Designing an antibody Fv against SdhE

The binder covers a surface of helices and loops on the FAD assembly factor SdhE from a Gammaproteobacteria bacterium, where leucines and aromatic side chains lie among glutamates and lysines. All structures and binding outcomes here come from computation, not from measurement.

Target sequence: MQISKIKWRCRKGLRELDILLTYFVETEYDNLSYKEKDLFLELIDFDSQELFNILLGKEICDQKFLNLIKVIKKVYKLKLNE

Starting design: VH: EVQLEQSGAELMKPGASVKISCKATGYDIEDSAIEWIKQRPGHSLEWIGEIDALFGTAYYNEKVKGKVTFTADASSNTAYMQLSSLTSEDSAVYYCARFYQGESYWGQGTTLTVSS VL: DIELTQSPATLSVTPGDSVSLSCRASQSVSNRLHWYQQKSHESPRLLIKYASTLASGIPSRFSGSGSGTDFTLSINSVETEDFGVYFCQQGGSQPYTFGGGTKLDIK

Co-folded model of the target and the binder:
């Protein structure tokens, strides 16, 4: 799937979420394994508010996403420190 | 093991400000939001709001707008709640809490007494 | 704001009785309804999450049911350590809200 199409799907309509997801796609998506890429594409298809709550830890999600969520947040933390 | 340790009881005069701390151990506060809850004696629990240290955003119950300010310090793994312009209506136990992946962790509570 | 109405306000029981506590939401919260127990001078303790899932370390005599607007906490064969106040809490829409509580007293 083209990066531009993936970036379009990352436009969830919540500013902080959109920035976090778009940054991850621009910097780390291509470094993911095929399994991790599939998980990421599944994760971004969640409803915007639900995904935001999952990232904040307030919503339970399938355990298969937890490591990917940790990486996404770590990459964002590095951006904030640039 | 996840623990939230709050600062000790406060006795304050009307009009003053107070800052209550909530130190997390066993996890990084940037990994989930910190919730703040008020309980006046003999009353139910009232959600005051939350702070997300990762995004640097705070969300407040409209009923406390202008009364309360949340901050977080990732380097000390500590969240803070400041109450300003204290009145007797602010006398309560204040809790910080973490909800994460179906788990619920609460601080021990901080009793605030505002006495004229 | 979503109002949670708990009933009864107080319930007096003898150890060994089975009881049900009610929580009604002013609008649907789906399954985002949680139950807490609070004993005097203690922090709340999560009992039931997502309407019906038992929280870690909670005895199986506690159970929850319901969805949408009508929820029930059940305690099968109440024990003396169960007295205290029980709150429902909705996490479906901010501001998050709590019910007024049901006090469980030992008769």
């Amino acid at each position: 799937m083209q990066i531009s199409k993936i970036k379009w799907r990352c436009r969830k309509g919540l500013r902080e979420l959109d920035i976090l997801l778009t940054y991850f796609v621009e910097t780390e998506y291509d470094n993911l394994s095929y399994k991790e890429k599939d998980l990421f594409l599944e994760l971004i298809d969640f409803d915007s508010q639900e995904l935001f709550n999952i990232l904040l830890g307030k919503e339970i999600c399938d355990q298969k996403f937890l490591n990917l969520i940790k990486v996404i947040k770590k990459v964002y933390k590095l951006k904030l420190n640039e | 093991e996840v623990q939230l340790e709050q600062s000790g009881a406060e006795l304050m005069k009307p009009g003053a400000s107070v800052k209550i701390s909530c130190k997390a151990t066993g996890y990084d506060i940037e990994d989930s939001a910190i919730e703040w809850i008020k309980q006046r004696p003999g009353h139910s629990l009232e959600w005051i709001g939350e702070i997300d240290a990762l995004f640097g955003t705070a969300y407040y119950n409209e009923k406390v707008k202008g009364k309360v300010t949340f901050t977080a310090d990732a380097s000390s793994n500590t969240a803070y709640m400041q109450l300003s312009s204290l009145t007797s209506e602010d006398s309560a136990v204040y809790y910080c809490a973490r909800f994460y992946q179906g788990e619920s962790y609460w601080g021990q509570g901080t009793t605030l007494t505002v006495s004229s | 704001d979503i109002e949670l109405t708990q009933s009864p306000a107080t319930l007096s029981v003898t150890p060994g009785d089975s009881v049900s506590l009610s929580c009604r939401a002013s609008q649907s919260v789906s399954n985002r309804l949680h139950w807490y127990q609070q004993k005097s001078h203690e922090s709340p303790r999560l009992l039931i999450k997502y309407a019906s899932t038992l929280a870690s370390g909670i005895p199986s005599r506690f159970s929850g049911s319901g969805s949408g607007t009508d929820f029930t906490l059940s305690i099968n064969s109440v024990e003396t350590e169960d007295f205290g106040v029980y709150f429902c809490q909705q996490g479906g829409s901010q501001p998050y809200t709590f019910g007024g509580g049901t006090k469980l007293d030992i008769k």

Binder residues are marked VH or VL, and all others belong to the target. Numbering is sequential along each chain, not by an antibody scheme.

Problem: How does VL G91R, in CDR-L3, compare with the starting design?

Solution: It ranks higher and becomes the running best. The starting design cannot be placed reliably on the target, and the arginine has no consistent partner there, so contacts do not explain the gain.

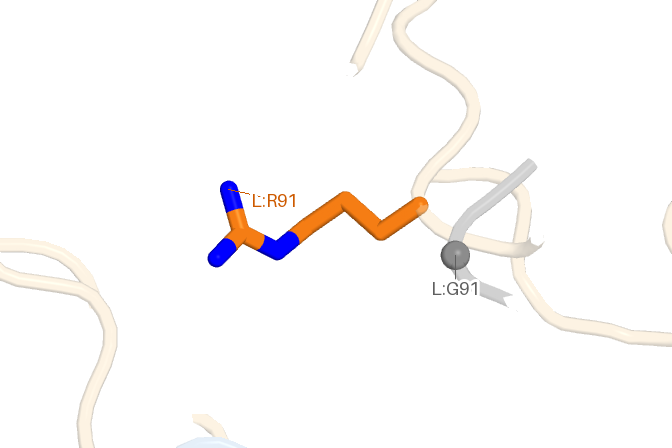
VL G91R, with old side chains gray, new ones orange and target residues blue, though none is near enough to appear here. These views use one predicted model apiece and draw its polar contacts as dashes; the description keeps to bonds found in a majority of the models.

Problem: What does VH D52V do in CDR-H2?

Solution: Predicted affinity rises sharply, and the substitution is kept. Both side chains rest against target L56, but valine probably suits this hydrophobic neighbor because it avoids burying a charge. VH Y100 now meets L56 too, and VH Q101 trades a hydrogen bond to the E59 backbone for a backbone-to-backbone bond with G57. VH L54 leaves K77, and VH F55 leaves L56.

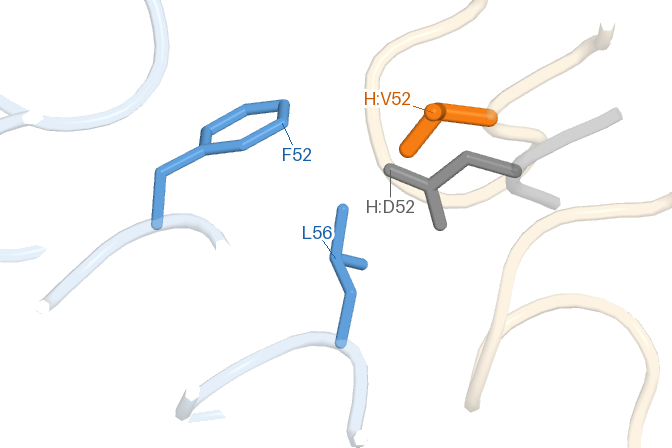
VH D52V with target F52 and L56.

Problem: Does VH T57S, in CDR-H2, make a difference?

Solution: It is predicted to be harmless, with no gain, and is not kept. Serine hydrogen-bonds to target E16, which threonine only grazes, so an added bond need not improve a design.

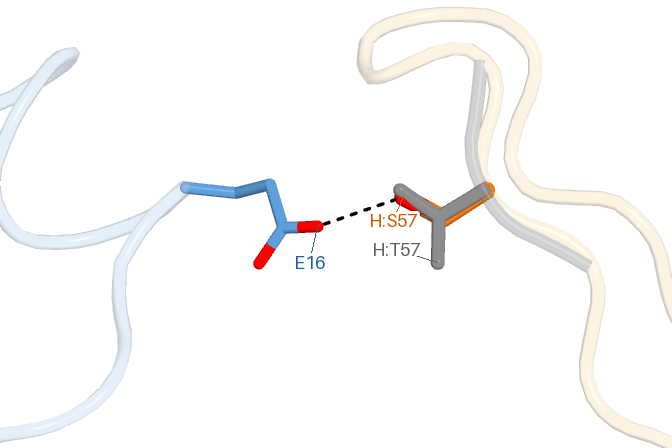
VH T57S with target E16.

Problem: What if VH T57S joins VH S32G in CDR-H1 and VH F99R in CDR-H3?

Solution: This candidate ranks lower. VH S57 bonds to target E16, VH G32 makes a backbone hydrogen bond with L56, and VH R99 lies against K58 and forms a salt bridge with E59. However, VH D31 and VH L54 lose K73, and VH Y100 loses L56, which may outweigh the gains.

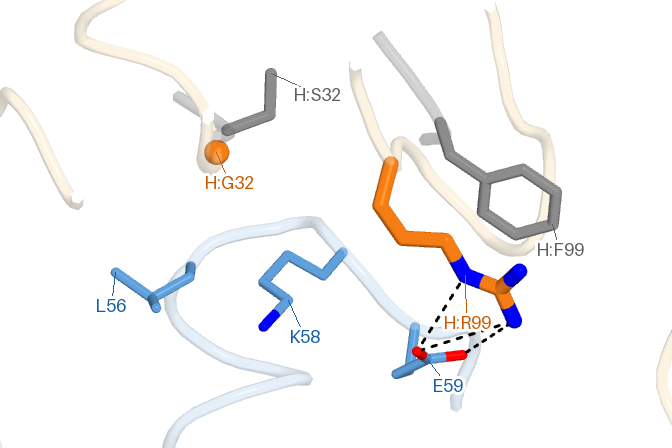
VH F99R and VH S32G with target L56, K58 and E59.

Problem: How does VH F99R fare with VL S30R and VL R32K in CDR-L1?

Solution: The result is a poorer predicted binder. VL K32 keeps the salt bridge to target E59 and adds one to E50, but neither new arginine finds a firm partner, and VH Y100 again leaves L56.

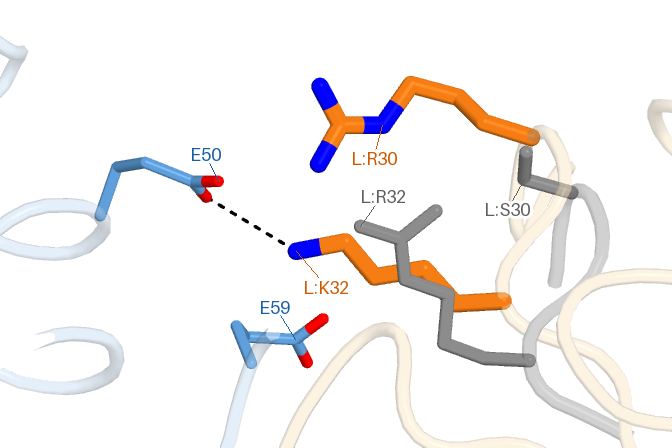
VL R32K and VL S30R with target E50 and E59.

Problem: What does VH F99R do alone?

Solution: Predicted affinity falls steeply. Like phenylalanine, arginine only brushes target G57 and K58, so its charge may be poorly accommodated. VH Y100 loses L56, and new hydrogen bonds from VL Y50 to E59 and I60 apparently fail to compensate.

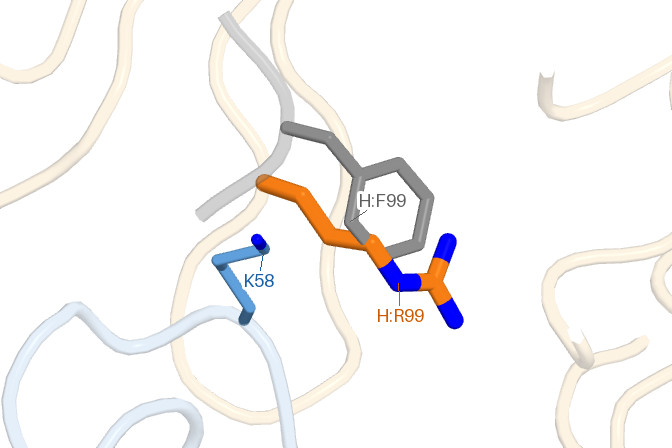
VH F99R with target K58.

Problem: What follows from combining VH Y100F in CDR-H3, VL R32Y in CDR-L1 and VL Q94E in CDR-L3?

Solution: Together they are predicted to be harmful. VH F100 stays against target L56 and G57, and VL E94 gains a salt bridge to K58. VL Y32 gives up the bridge to E59, a plausible cause that is not tested alone.

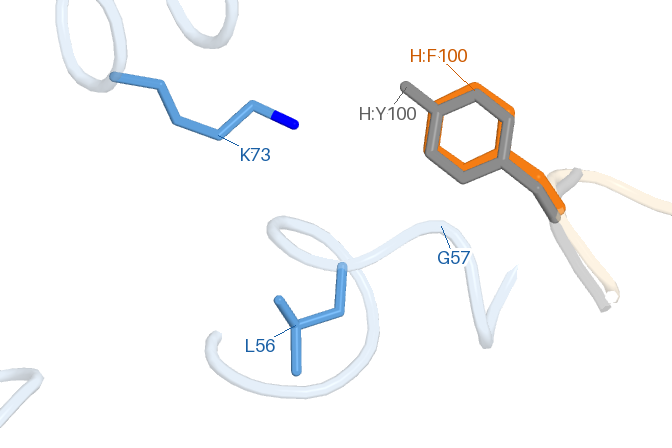
VH Y100F with target L56, G57 and K73.

Problem: How does VH Y100D affect the complex?

Solution: Predicted affinity holds about level, and the running best stands. Aspartate gives up the ring's packing against target L56 and G57. New contacts, from VH Q101 to L66 and from VL Y50 to E59 and I60, may offset that loss.

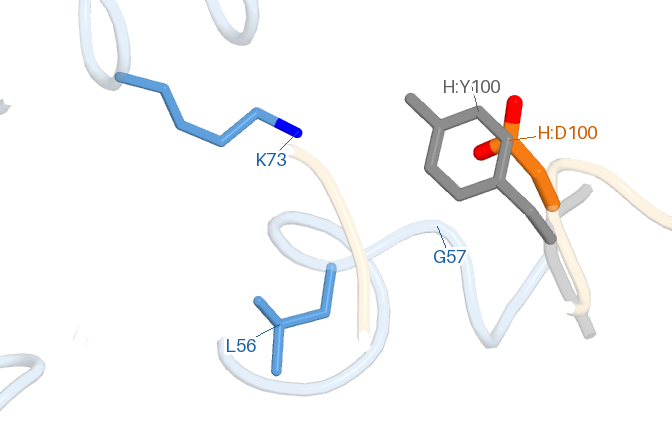
VH Y100D with target L56, G57 and K73.

Problem: What happens with VH V52Q, VH T57S and VH Y100A together?

Solution: The candidate ranks far lower. VH Q52 still meets target L56, VH S57 has no lasting contact, and VH A100 only skims G57. A polar group beside L56 is a likely cost, given the earlier aspartate there, but its share cannot be separated.

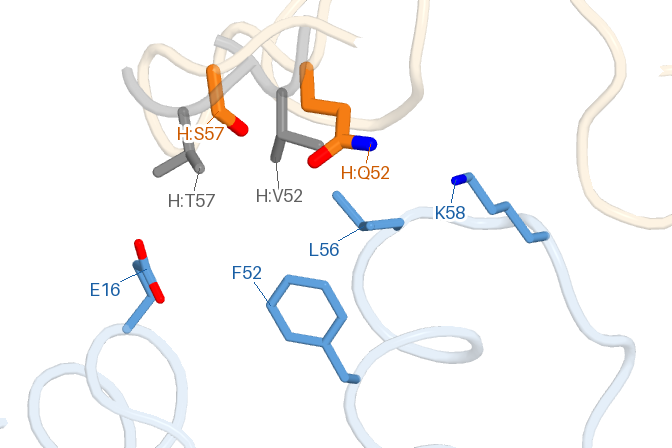
VH V52Q and VH T57S with target E16, F52, L56 and K58.

Problem: What is the effect of VH G102P in CDR-H3?

Solution: It is predicted to destabilize the complex. Glycine's faint contact with target I60 disappears, although VH Q101 gains packing against E59 and I60. The contacts explain little, but proline may restrict a backbone shape that glycine allows.

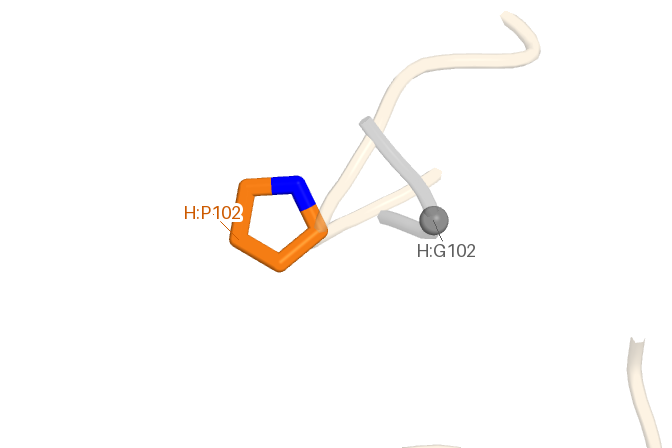
VH G102P, with no target residue near enough to show.

Problem: Does VL R32K matter by itself?

Solution: It ranks about the same and is not adopted. Either side chain forms a salt bridge with target E59, suggesting that the positive charge matters more than its shape.

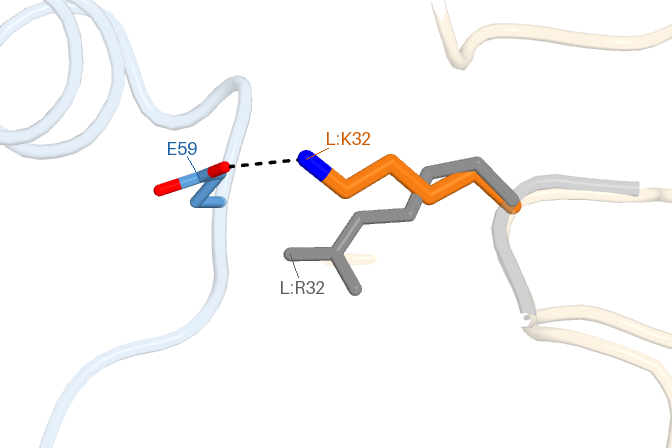
VL R32K with target E59.

Problem: How does VH Y59R, in CDR-H2, compare?

Solution: It is predicted to be neutral, so the running best stays. Arginine preserves tyrosine's packing against target F52 and adds a salt bridge to E16. The cost of stripping water from both charges may cancel their attraction.

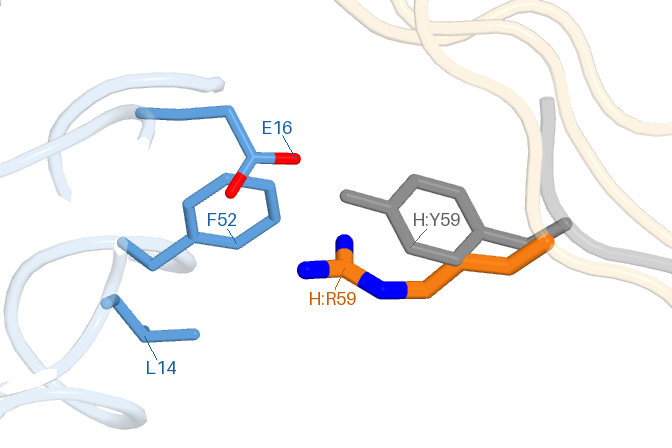
VH Y59R with target L14, E16 and F52.

Problem: What does VH Y100F do alone?

Solution: Predicted affinity hardly moves, and tyrosine stays. Both rings lie against target L56 and G57, so the hydroxyl seems dispensable.

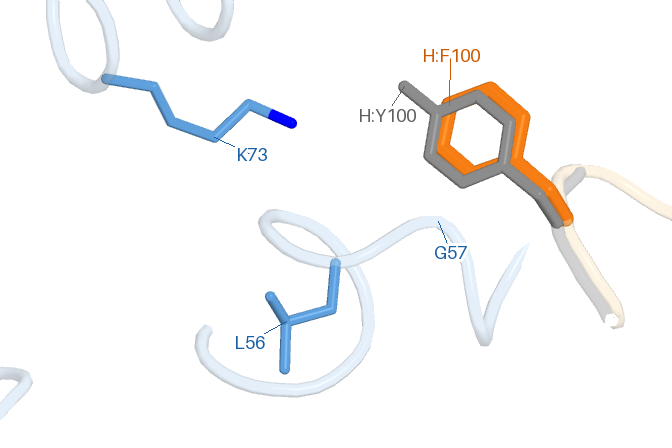
VH Y100F with target L56, G57 and K73.

Problem: What comes of VH S32W and VH A33D in CDR-H1, plus VH E50Y in CDR-H2?

Solution: They make a much poorer predicted binder. VH W32 presses against target L56 and G57, and VH D33 and VH E35 form salt bridges with K58. Yet the VH E50 bridge to K58 is gone, as is packing by VH L54 against K73, VH F55 against F52 and VH Y100 against L56. The larger rings may displace their neighbors.

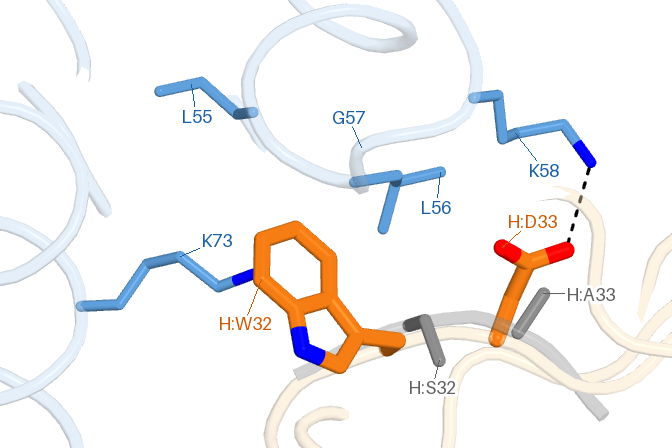
VH S32W and VH A33D with target L55, L56, G57, K58 and K73.

Problem: Where does VH Y100H rank?

Solution: It ranks lower. Histidine keeps target G57 but loses L56. Aspartate loses L56 too without penalty, so that contact alone cannot explain the result.

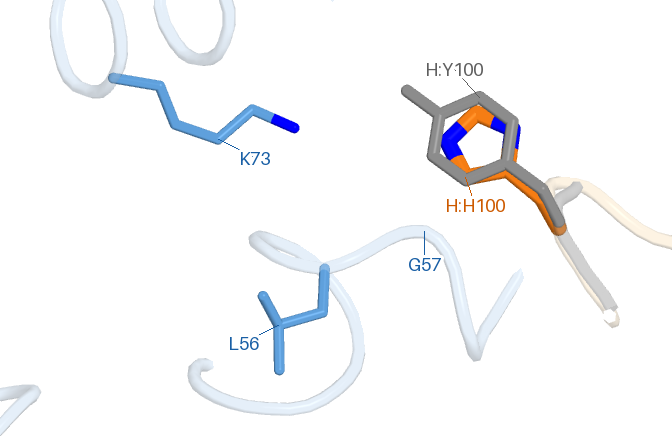
VH Y100H with target L56, G57 and K73.

Problem: What if VH S32G, VH Y59R and VH Y100D are combined?

Solution: The set is predicted to be helpful and becomes the running best. VH R59 exchanges packing against target F52 for a salt bridge to E16, while VH G32 only grazes L56 and VH D100 only grazes G57. VH V52 gains F52, VH F55 moves from F52 to I19, and VL R32 adds a bridge to target E50, though VH L54 loses K73.

VH Y59R and VH Y100D are each neutral alone, and VH S32G is never tried alone. The credit therefore goes to the combination, which may let the loops settle differently.

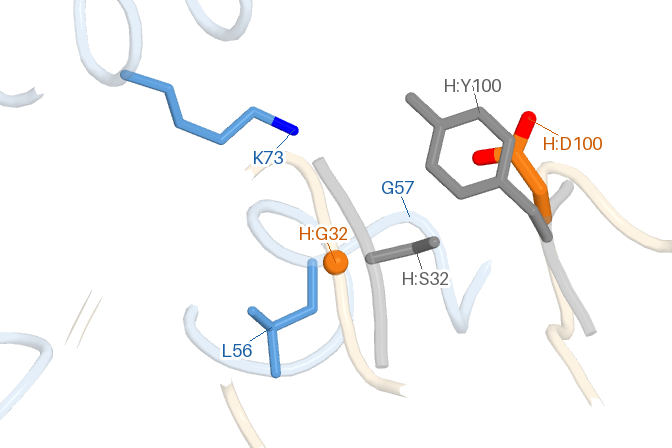
VH Y100D and VH S32G with target L56, G57 and K73.

Problem: How does VL Y50R, in CDR-L2, fare on this design?

Solution: Predicted affinity falls. Tyrosine packs against target E59 and I60 and hydrogen-bonds to E59 and the I60 backbone, whereas arginine retains only the I60 packing. VL R32 also loses its bridge to target E50, and VH V52 loses F52. Tyrosine's fit seems more useful here than another positive charge.

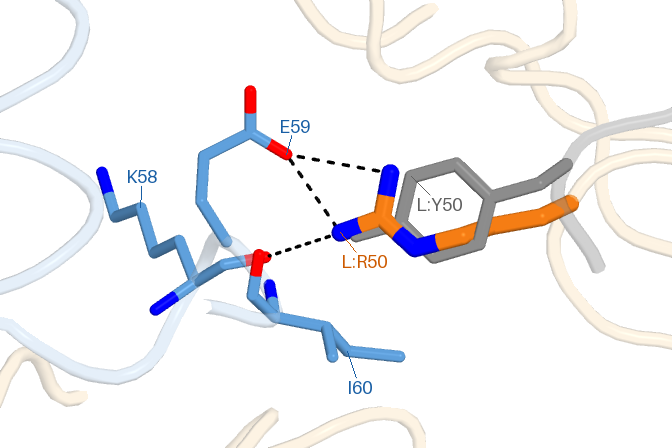
VL Y50R with target K58, E59 and I60.

Problem: Does VH D100E change the ranking?

Solution: It ranks about level and is not carried forward. The longer acid lightly touches target L56 as well as G57, but gains no firm contact.

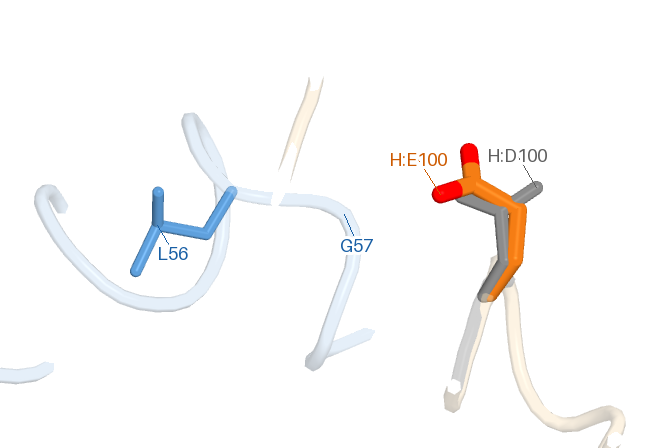
VH D100E with target L56 and G57.

The overall best design carries VL G91R, VH S32G, VH D52V, VH Y59R and VH Y100D. It ranks far higher than the start, and its interface is predicted with confidence.

Final design: VH: EVQLEQSGAELMKPGASVKISCKATGYDIEDGAIEWIKQRPGHSLEWIGEIVALFGTARYNEKVKGKVTFTADASSNTAYMQLSSLTSEDSAVYYCARFDQGESYWGQGTTLTVSS VL: DIELTQSPATLSVTPGDSVSLSCRASQSVSNRLHWYQQKSHESPRLLIKYASTLASGIPSRFSGSGSGTDFTLSINSVETEDFGVYFCQQRGSQPYTFGGGTKLDIK

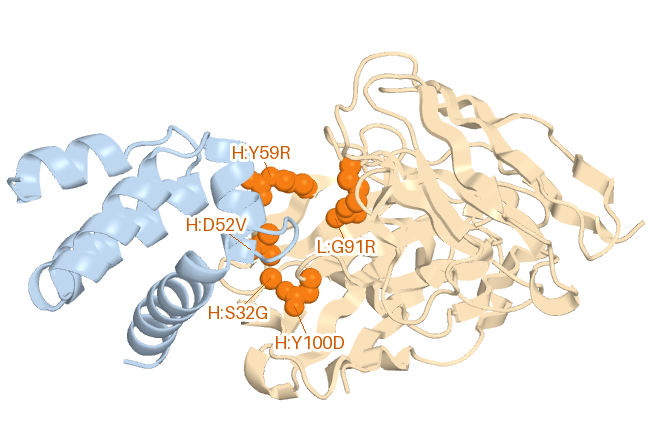
The whole final complex, with the target pale blue, the binder pale orange and side chains that differ from the start as orange spheres.

The predictions favor a hydrophobic center in CDR-H2. The clearest evidence is for a small nonpolar side chain at VH 52, against target F52 and L56. Beside it, VH L54 meets Y76 and K77, and VH F55 covers E16, I19, L20 and Y76, though neither is varied.

Around this center, the models favor complementary charges. VH D28 and VH D31 pair with target K77, VH E50 with K58, VH R59 with E16, and VL R32 with target E50 and E59. Tyrosine at VL 50 supplies packing and hydrogen bonds at E59 and I60, while the VH D31 and VH Q101 backbones bond to K73 and G57, respectively. VH 100 tolerates tyrosine, phenylalanine or an acid.

The predictions disfavor aspartate at VH 52, arginine at VH 99 or VL 50, histidine at VH 100 and proline at VH 102. Removing the charge at VH 50 or VL 32 also looks risky, though that evidence comes only from combinations. A new salt bridge or hydrogen bond does not by itself ensure higher predicted affinity, so each should be weighed against what shifts around it.